# Variants of a nanobody against an MmcQ/YjbR family protein

The target is an MmcQ/YjbR family DNA-binding protein from Chloroflexota.

Target sequence: MVTDGDRAAEEGLAGIRAVLAGFEDVEERLSHGEAAWFVRGGRQVAMFADRHHDDRVAVWIAAPPGVQAALVAARPDRYFRPTYVGPRGWVGAWLDTDCDRDEIGGLLLMAVELARGGRHRRRR

Starting nanobody, numbered sequentially along the chain: EVQLVESGGGLVQPGRSLTLSCAASGFTISGYLMGWYRQAPGKQRELVAAIYLGLKIYADSVKGRFTISRDNAKNSIYLQMNSLRPEDTALYYCAAWLDVNTPDYWGQGTQVTVSS

Folding the sequences together gives this model.
């Protein structure tokens, strides 16, 4: 039986893959049992969080300074600070609600640019 | 060195429009999150809109009425405010996130008053 949570996870994951499939340098890997996306030779783009220590379905997305705080302030019902990577500025987006898939797609495109060495990373 | 200078505020009747401008100096805005906050008397500042590359973020209270935009050649951002309501009355601030997850730089603000 496909549950509502299973449907949200299937649709959410398919949506992420559809956006990221357009990038030759983006690879999907398993990370702690979840799908995760990386730029080849570069940084992590995103990680799928399918009922990871909760009953929610989300994607965690790399973000430049300020984007996490701005999204959470503007739409706290859609965006949150994830554990582990949240202190590094990553933003979580709920996928098991009436989410804005075009907006999340735009965030994924932004995260790919960031992972390739985009403008707002702290230089090291 | 970093400056944000807002302009375009004023007194308008409900239902009318205004365009706010924010000219930045001391840095190039194209690589940074830029935005607009507002503060009504007796209330905390709240995010109105923000822009980063092609990403636009809006508070629910203004979505569909306000549009943020950026002109990198003029090193400026804009807020087009349509269908203004008395509730939009506030001091509007331009803000920039250069290095941290909260705005590091603020303009001095431009007043918008929506009243009969």

All structures are predicted, and the binding outcomes are computed from their interfaces rather than measured.

## 1. L33W

The predicted grip of the L33W variant on the target loosens sharply. In the starting design, which remains the reference, Leu33 of CDR1 rests against target Gly66 and Val67. Tryptophan yields no reliable bound arrangement, suggesting too little room for an indole ring.

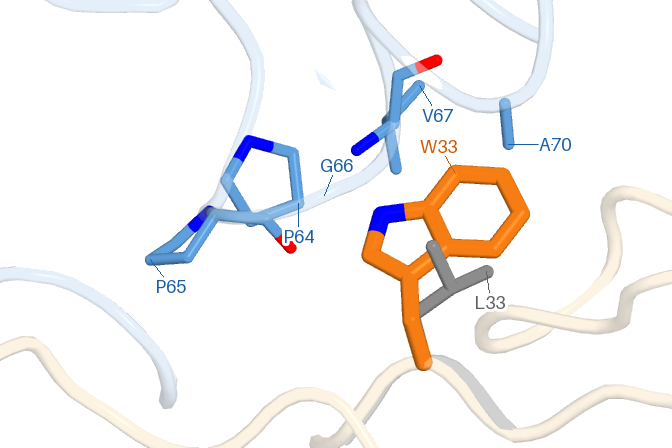
L33W laid onto the earlier design's pose, with the old side chain gray, the new one orange and target residues, including Gly66 and Val67, blue. In every panel, a dashed line is a polar contact in that particular model; the text counts only contacts that most of the models share.

## 2. V100S

With V100S, the modelled complex seems more tightly bound. Both side chains at this CDR3 position only graze target Pro65 and Gly66, so local contacts do not explain the gain. Elsewhere, binder Lys63 is no longer near target Arg78, which may ease repulsion. This variant becomes the reference.

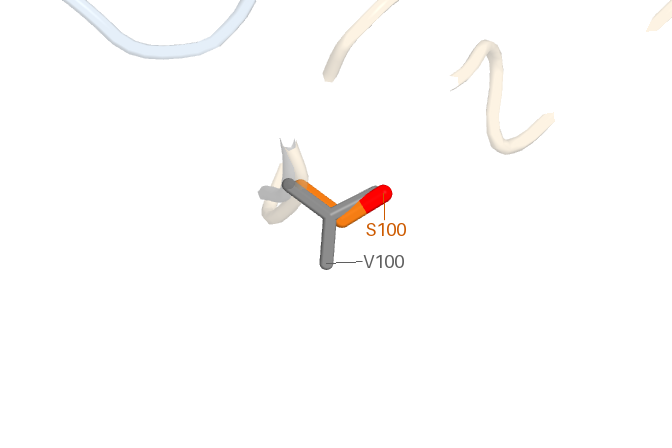
V100S, with no target residue close enough to be drawn.

## 3. I57F

Predicted affinity following I57F decreases greatly relative to the reference. Ile57 of CDR2 lies against Ala70 and Leu71 on a target helix, whereas the variant cannot be placed with confidence. The larger, rigid ring probably fits this surface poorly, and Ile57 stays.

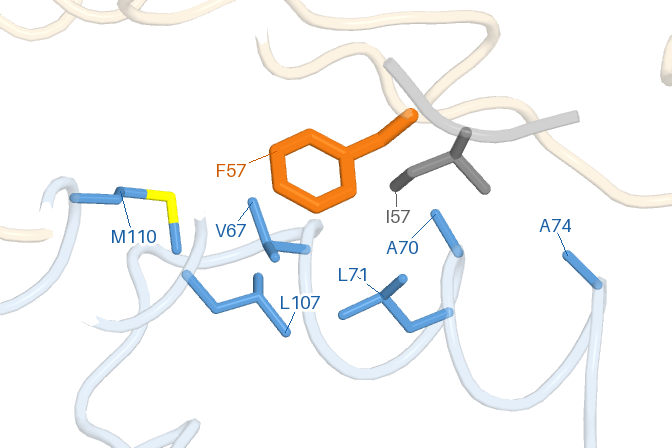
I57F with target Val67, Ala70, Leu71 and Leu107.

## 4. Y52L

The Y52L variant's grip is predicted to loosen. Leucine at this CDR2 position preserves tyrosine's contacts with target Pro64 and Met110, and binder Leu53 now reaches Met110 too, while binder Lys63 again approaches target Arg78. The flat aromatic ring may cover this patch better than leucine does. Tyr52 is retained.

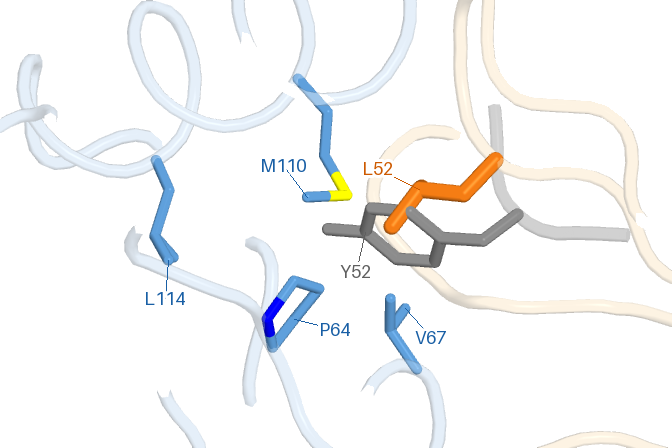
Y52L with target Pro64, Val67, Met110 and Leu114.

## 5. I57M

With I57M, the computed complex seems far more loosely bound. Isoleucine's packing against target Ala70 and Leu71 gives way to an uncertain binding mode. Since methionine is also nonpolar, the site appears to depend on isoleucine's compact, branched shape. The reference is unchanged.

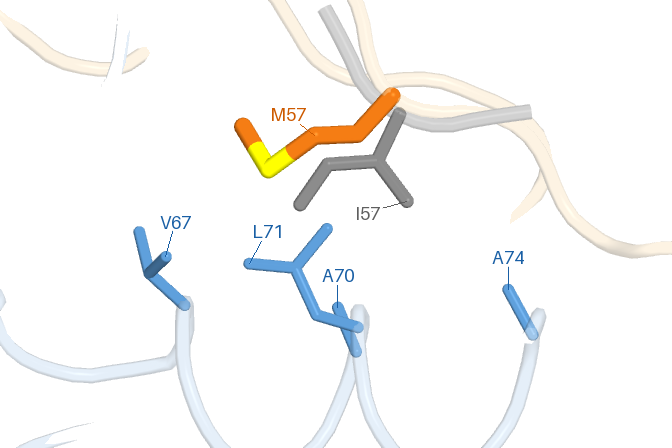
I57M with target Val67, Ala70, Leu71 and Ala74.

## 6. L33I

Expected affinity following L33I falls steeply, and the mutation is dropped. Leucine contacts target Gly66 and Val67, but its isomer gives no dependable complex. As their volumes are alike, branching next to the binder's backbone may be what crowds this spot.

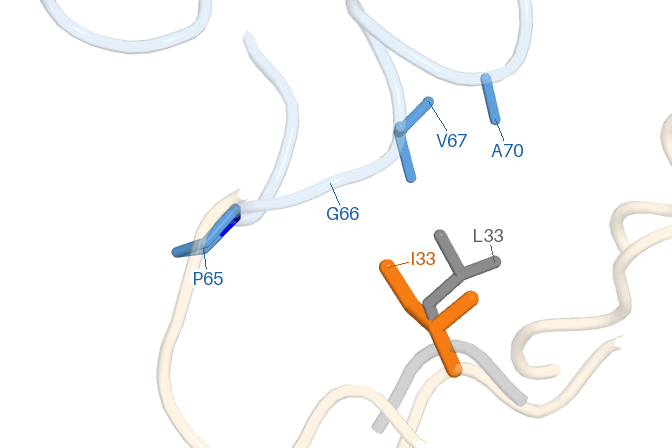
L33I with target Pro65, Gly66, Val67 and Ala70.

## 7. Y52L, L53D and G54L

The modelled grip of the Y52L, L53D and G54L variant neither tightens nor loosens appreciably. Within CDR2, Leu52 still meets target Pro64 and Met110, and position 54 has no lasting contact before or after. Asp53 trades leucine's faint touch on target Glu113 for a salt bridge to Arg119, while binder Asp99 gains contact with target Arg122. Because Y52L alone is unfavorable, the other two mutations together appear to compensate. None is kept.

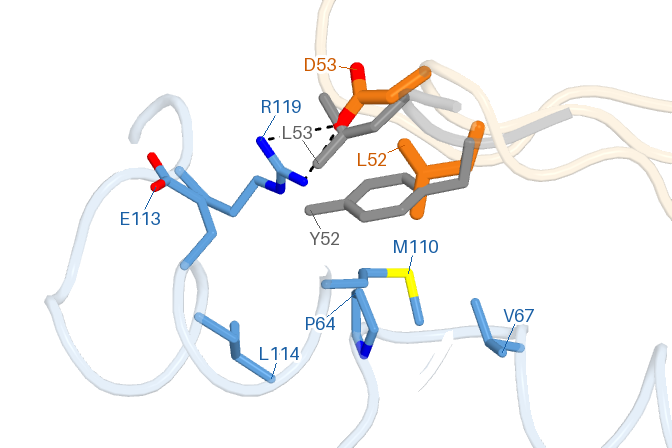
Y52L and L53D with target Pro64, Met110, Glu113 and Arg119.

## 8. Y52R

With Y52R, the predicted complex seems more loosely bound. Arginine keeps the contact with target Pro64 and forms a salt bridge to Glu113, but gives up Met110. Binder Leu55 picks up Met110 and Leu47 reaches target Ala74, while binder Asp60 nears the similarly charged target Asp77. The new contacts apparently cannot repay the loss of aromatic packing, so tyrosine stays.

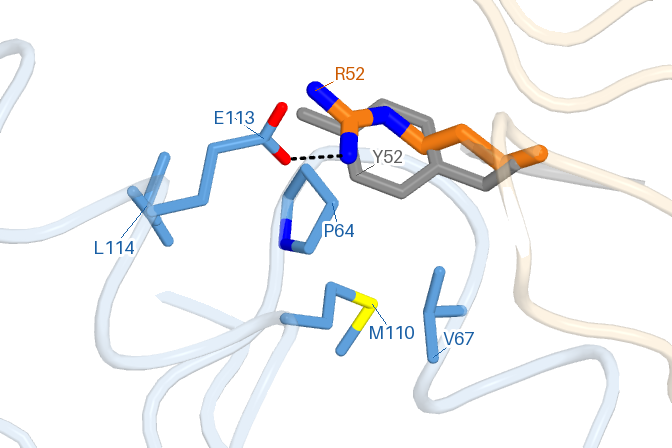
Y52R with target Pro64, Met110 and Glu113.

## 9. L53E

Computed affinity following L53E increases over the reference. Binder Leu53 only brushes target Glu113, and glutamate finds no steady partner, although neighboring Tyr52 gains contact with target Val67. A charged side chain may suit a largely unengaged position, but no direct contact explains the improvement. L53E joins V100S in the reference.

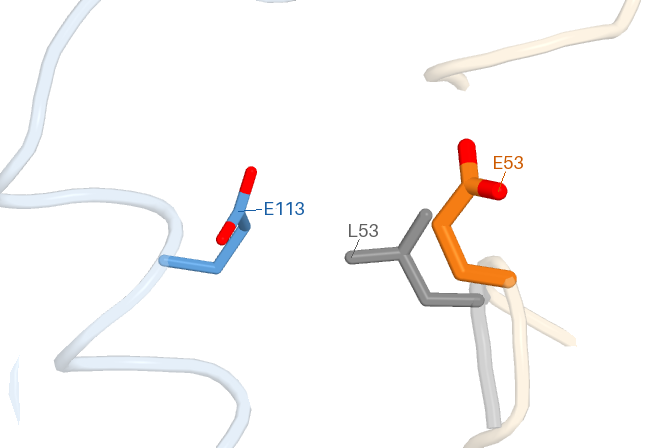
L53E with target Glu113.

## 10. S30F, Y32M and I57M

The predicted grip of the S30F, Y32M and I57M variant loosens drastically. In the reference CDR1, Ser30 has no regular partner and Tyr32 leans on target Arg119, while Ile57 in CDR2 covers target Ala70 and Leu71. The variant has no trustworthy placement and is discarded. I57M is damaging enough alone to account for this, leaving the CDR1 effects unresolved.

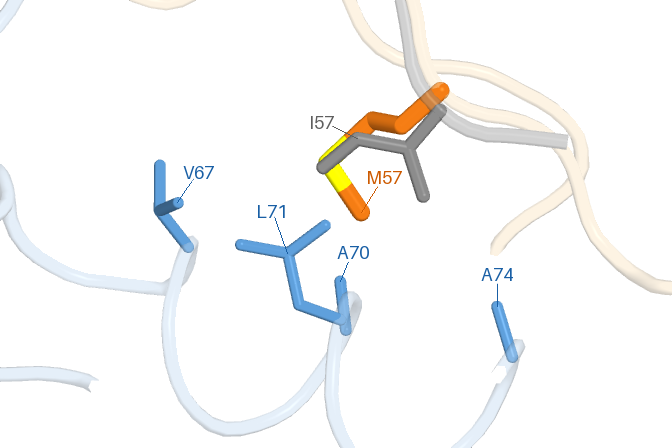
I57M, one of this variant's mutations, with target Val67, Ala70, Leu71 and Ala74.

## 11. Y32F

With Y32F, the modelled complex seems about as tightly bound. Without its hydroxyl, the ring contacts target Arg121 and Arg122 in place of Arg119. The arginine-rich tail thus appears to accept either aromatic residue. The reference keeps Tyr32.

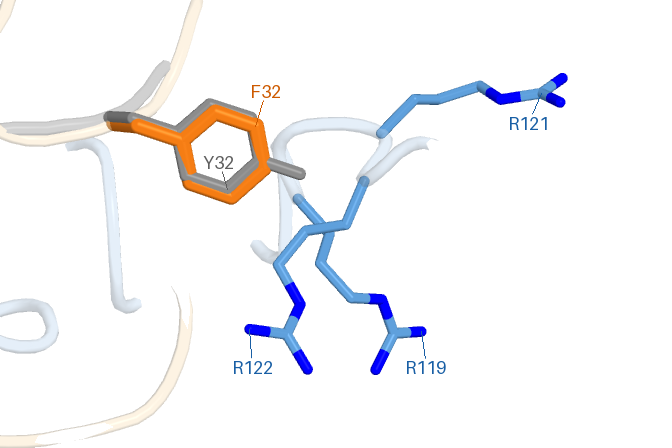
Y32F with target Arg119, Arg121 and Arg122.

## 12. T28N

Predicted affinity following T28N is essentially maintained. Neither polar side chain at this CDR1 position engages the target consistently. Binder Tyr52 loses its contact with target Val67 at no evident cost, suggesting that this contact contributes little. The mutation is not carried forward.

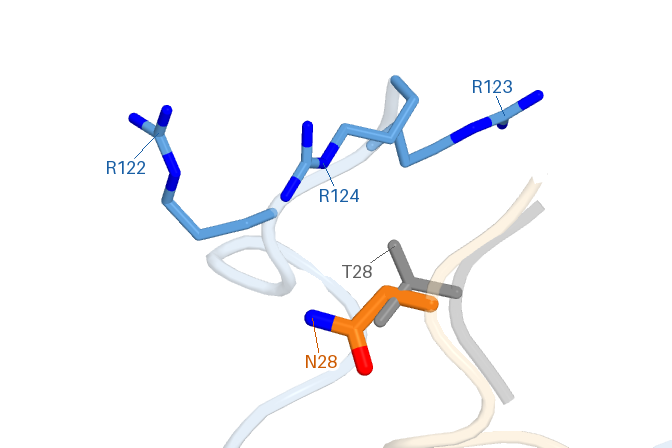
T28N with target Arg122, Arg123 and Arg124.

## 13. L55K

The L55K variant's grip is expected to loosen greatly. Leu55 of CDR2 sits against Leu107 on a target helix, and with lysine no convincing complex emerges. A likely cause is the cost of stripping water from a charged group at a nonpolar patch. The reference stands.

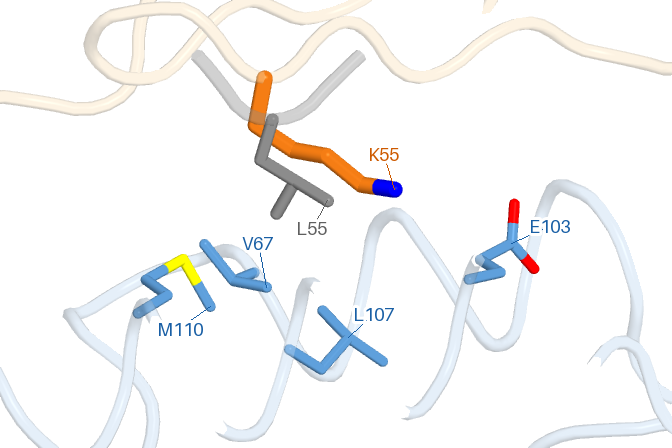
L55K with target Val67, Glu103, Leu107 and Met110.

## 14. Y52V

With Y52V, the computed complex seems more loosely bound. Tyrosine spans target Pro64, Val67 and Met110, whereas valine reaches only Met110, which binder Leu55 now also contacts. Together with the leucine and arginine results, this points to a preference for a broad aromatic surface. Tyr52 remains.

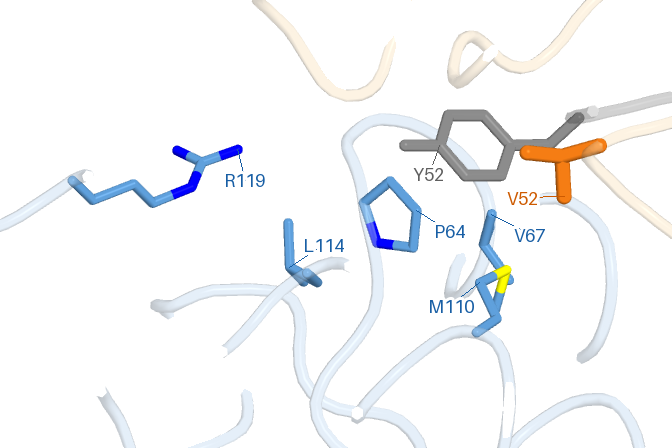
Y52V with target Pro64, Val67 and Met110.

## 15. S30R, L33F and S100L

Modelled affinity following S30R, L33F and S100L decreases sharply, and the variant is set aside. Of the replaced residues, only Leu33 makes firm contact, with target Gly66 and Val67; Ser30 is unengaged and Ser100 skims Pro65 and Gly66. The variant's orientation on the target is uncertain. Crowding by Phe33 would agree with L33W and L33I, although its effect is not isolated.

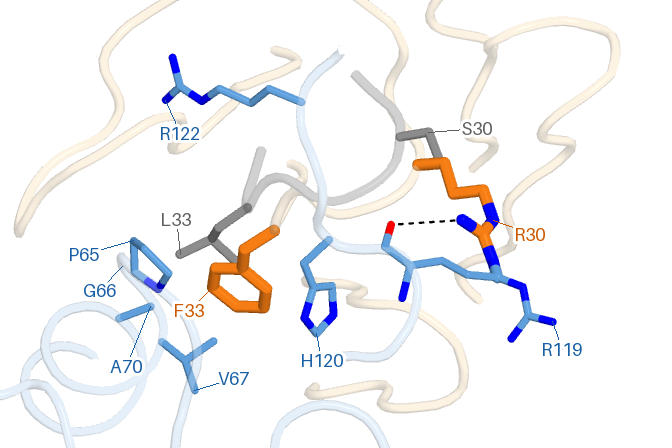
L33F and S30R with target Gly66, Val67, Arg119 and Arg122.

## 16. L33S, L55M and L98F

The predicted grip of the L33S, L55M and L98F variant tightens greatly. Ser33 exchanges leucine's packing against target Gly66 and Val67 for a hydrogen bond to the Pro65 backbone. Met55 retains target Leu107 and adds Met110, while Phe98 in CDR3, like the leucine before it, scarcely meets Pro65.

Binder Asn101 also gains hydrogen bonds to the backbone of target Gln68 and Ala69, along with packing against Gln68. A smaller residue at position 33 may let CDR3 settle against this helix, but no single mutation can be credited. All three enter the reference.

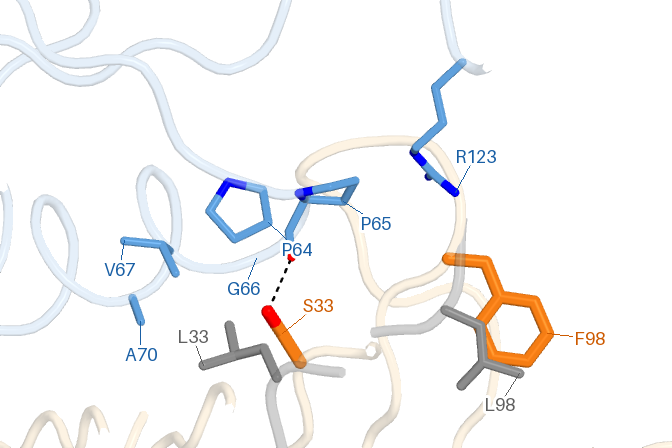
L33S and L98F with target Pro65, Gly66, Val67 and Arg123.

## 17. S33A

With S33A, the modelled complex seems roughly as tightly bound. Alanine loses the hydrogen bond to target Pro65 and makes only glancing contact with Pro65 and Gly66. Small size therefore seems to matter more here than the hydroxyl. Ser33 is retained.

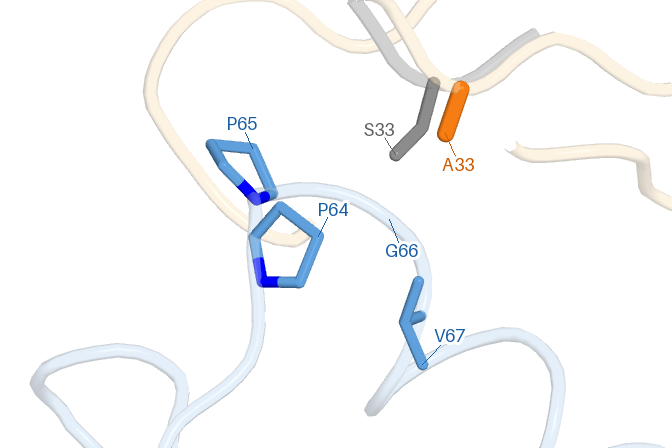
S33A with target Pro64, Pro65, Gly66 and Val67.

## 18. D99R

Expected affinity following D99R stays near that of the reference. Both side chains at this CDR3 position merely brush target Pro65, which may explain why reversing the charge matters so little. The mutation is not adopted.

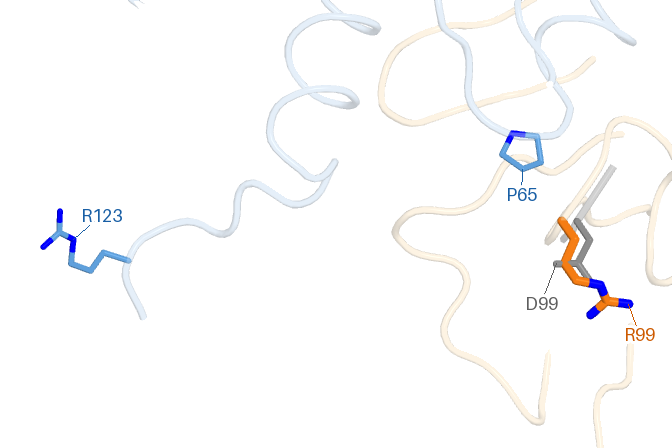
D99R with target Pro65 and Arg123.

## Final design and target preferences

The best design is variant 16, which carries L33S, L53E, L55M, L98F and V100S. It has a confidently modelled interface and is predicted to bind far more tightly than the starting nanobody.

Final sequence: EVQLVESGGGLVQPGRSLTLSCAASGFTISGYSMGWYRQAPGKQRELVAAIYEGMKIYADSVKGRFTISRDNAKNSIYLQMNSLRPEDTALYYCAAWFDSNTPDYWGQGTQVTVSS

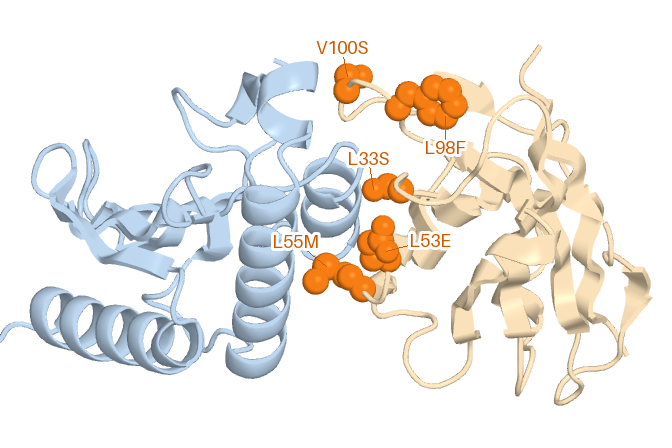
The whole final complex, with the target pale blue, the binder pale orange and side chains that differ from the start as orange spheres.

The predictions favor a binder whose CDR2 covers the target's nonpolar surface at Pro64, Val67, Ala70, Leu71, Leu107 and Met110. Binder position 52 does best with tyrosine, ahead of leucine, valine and arginine. Position 57 strongly prefers isoleucine to phenylalanine or methionine, and position 55 accepts nonpolar leucine or methionine but not lysine.

Opposite the target's Pro65 and Gly66, the models favor serine or alanine at binder position 33, at least alongside Met55 and Phe98. Binder Trp97 covers this loop, and Asn101 hydrogen-bonds to the backbone of target Gly66, Gln68 and Ala69. Framework Leu47 meets target Ala70 and Ala73, while binder Asp60 and the Tyr58 backbone engage target Arg75. No variant tests these supporting residues.

At the margins of the binder, glutamate at 53 and serine at 100 are favored over the original nonpolar residues, and positions 28, 32 and 99 tolerate the single mutations tried. The changes predicted to cost most are bulk or β-branching at 33, a larger or unbranched side chain at 57, and positive charge at 55.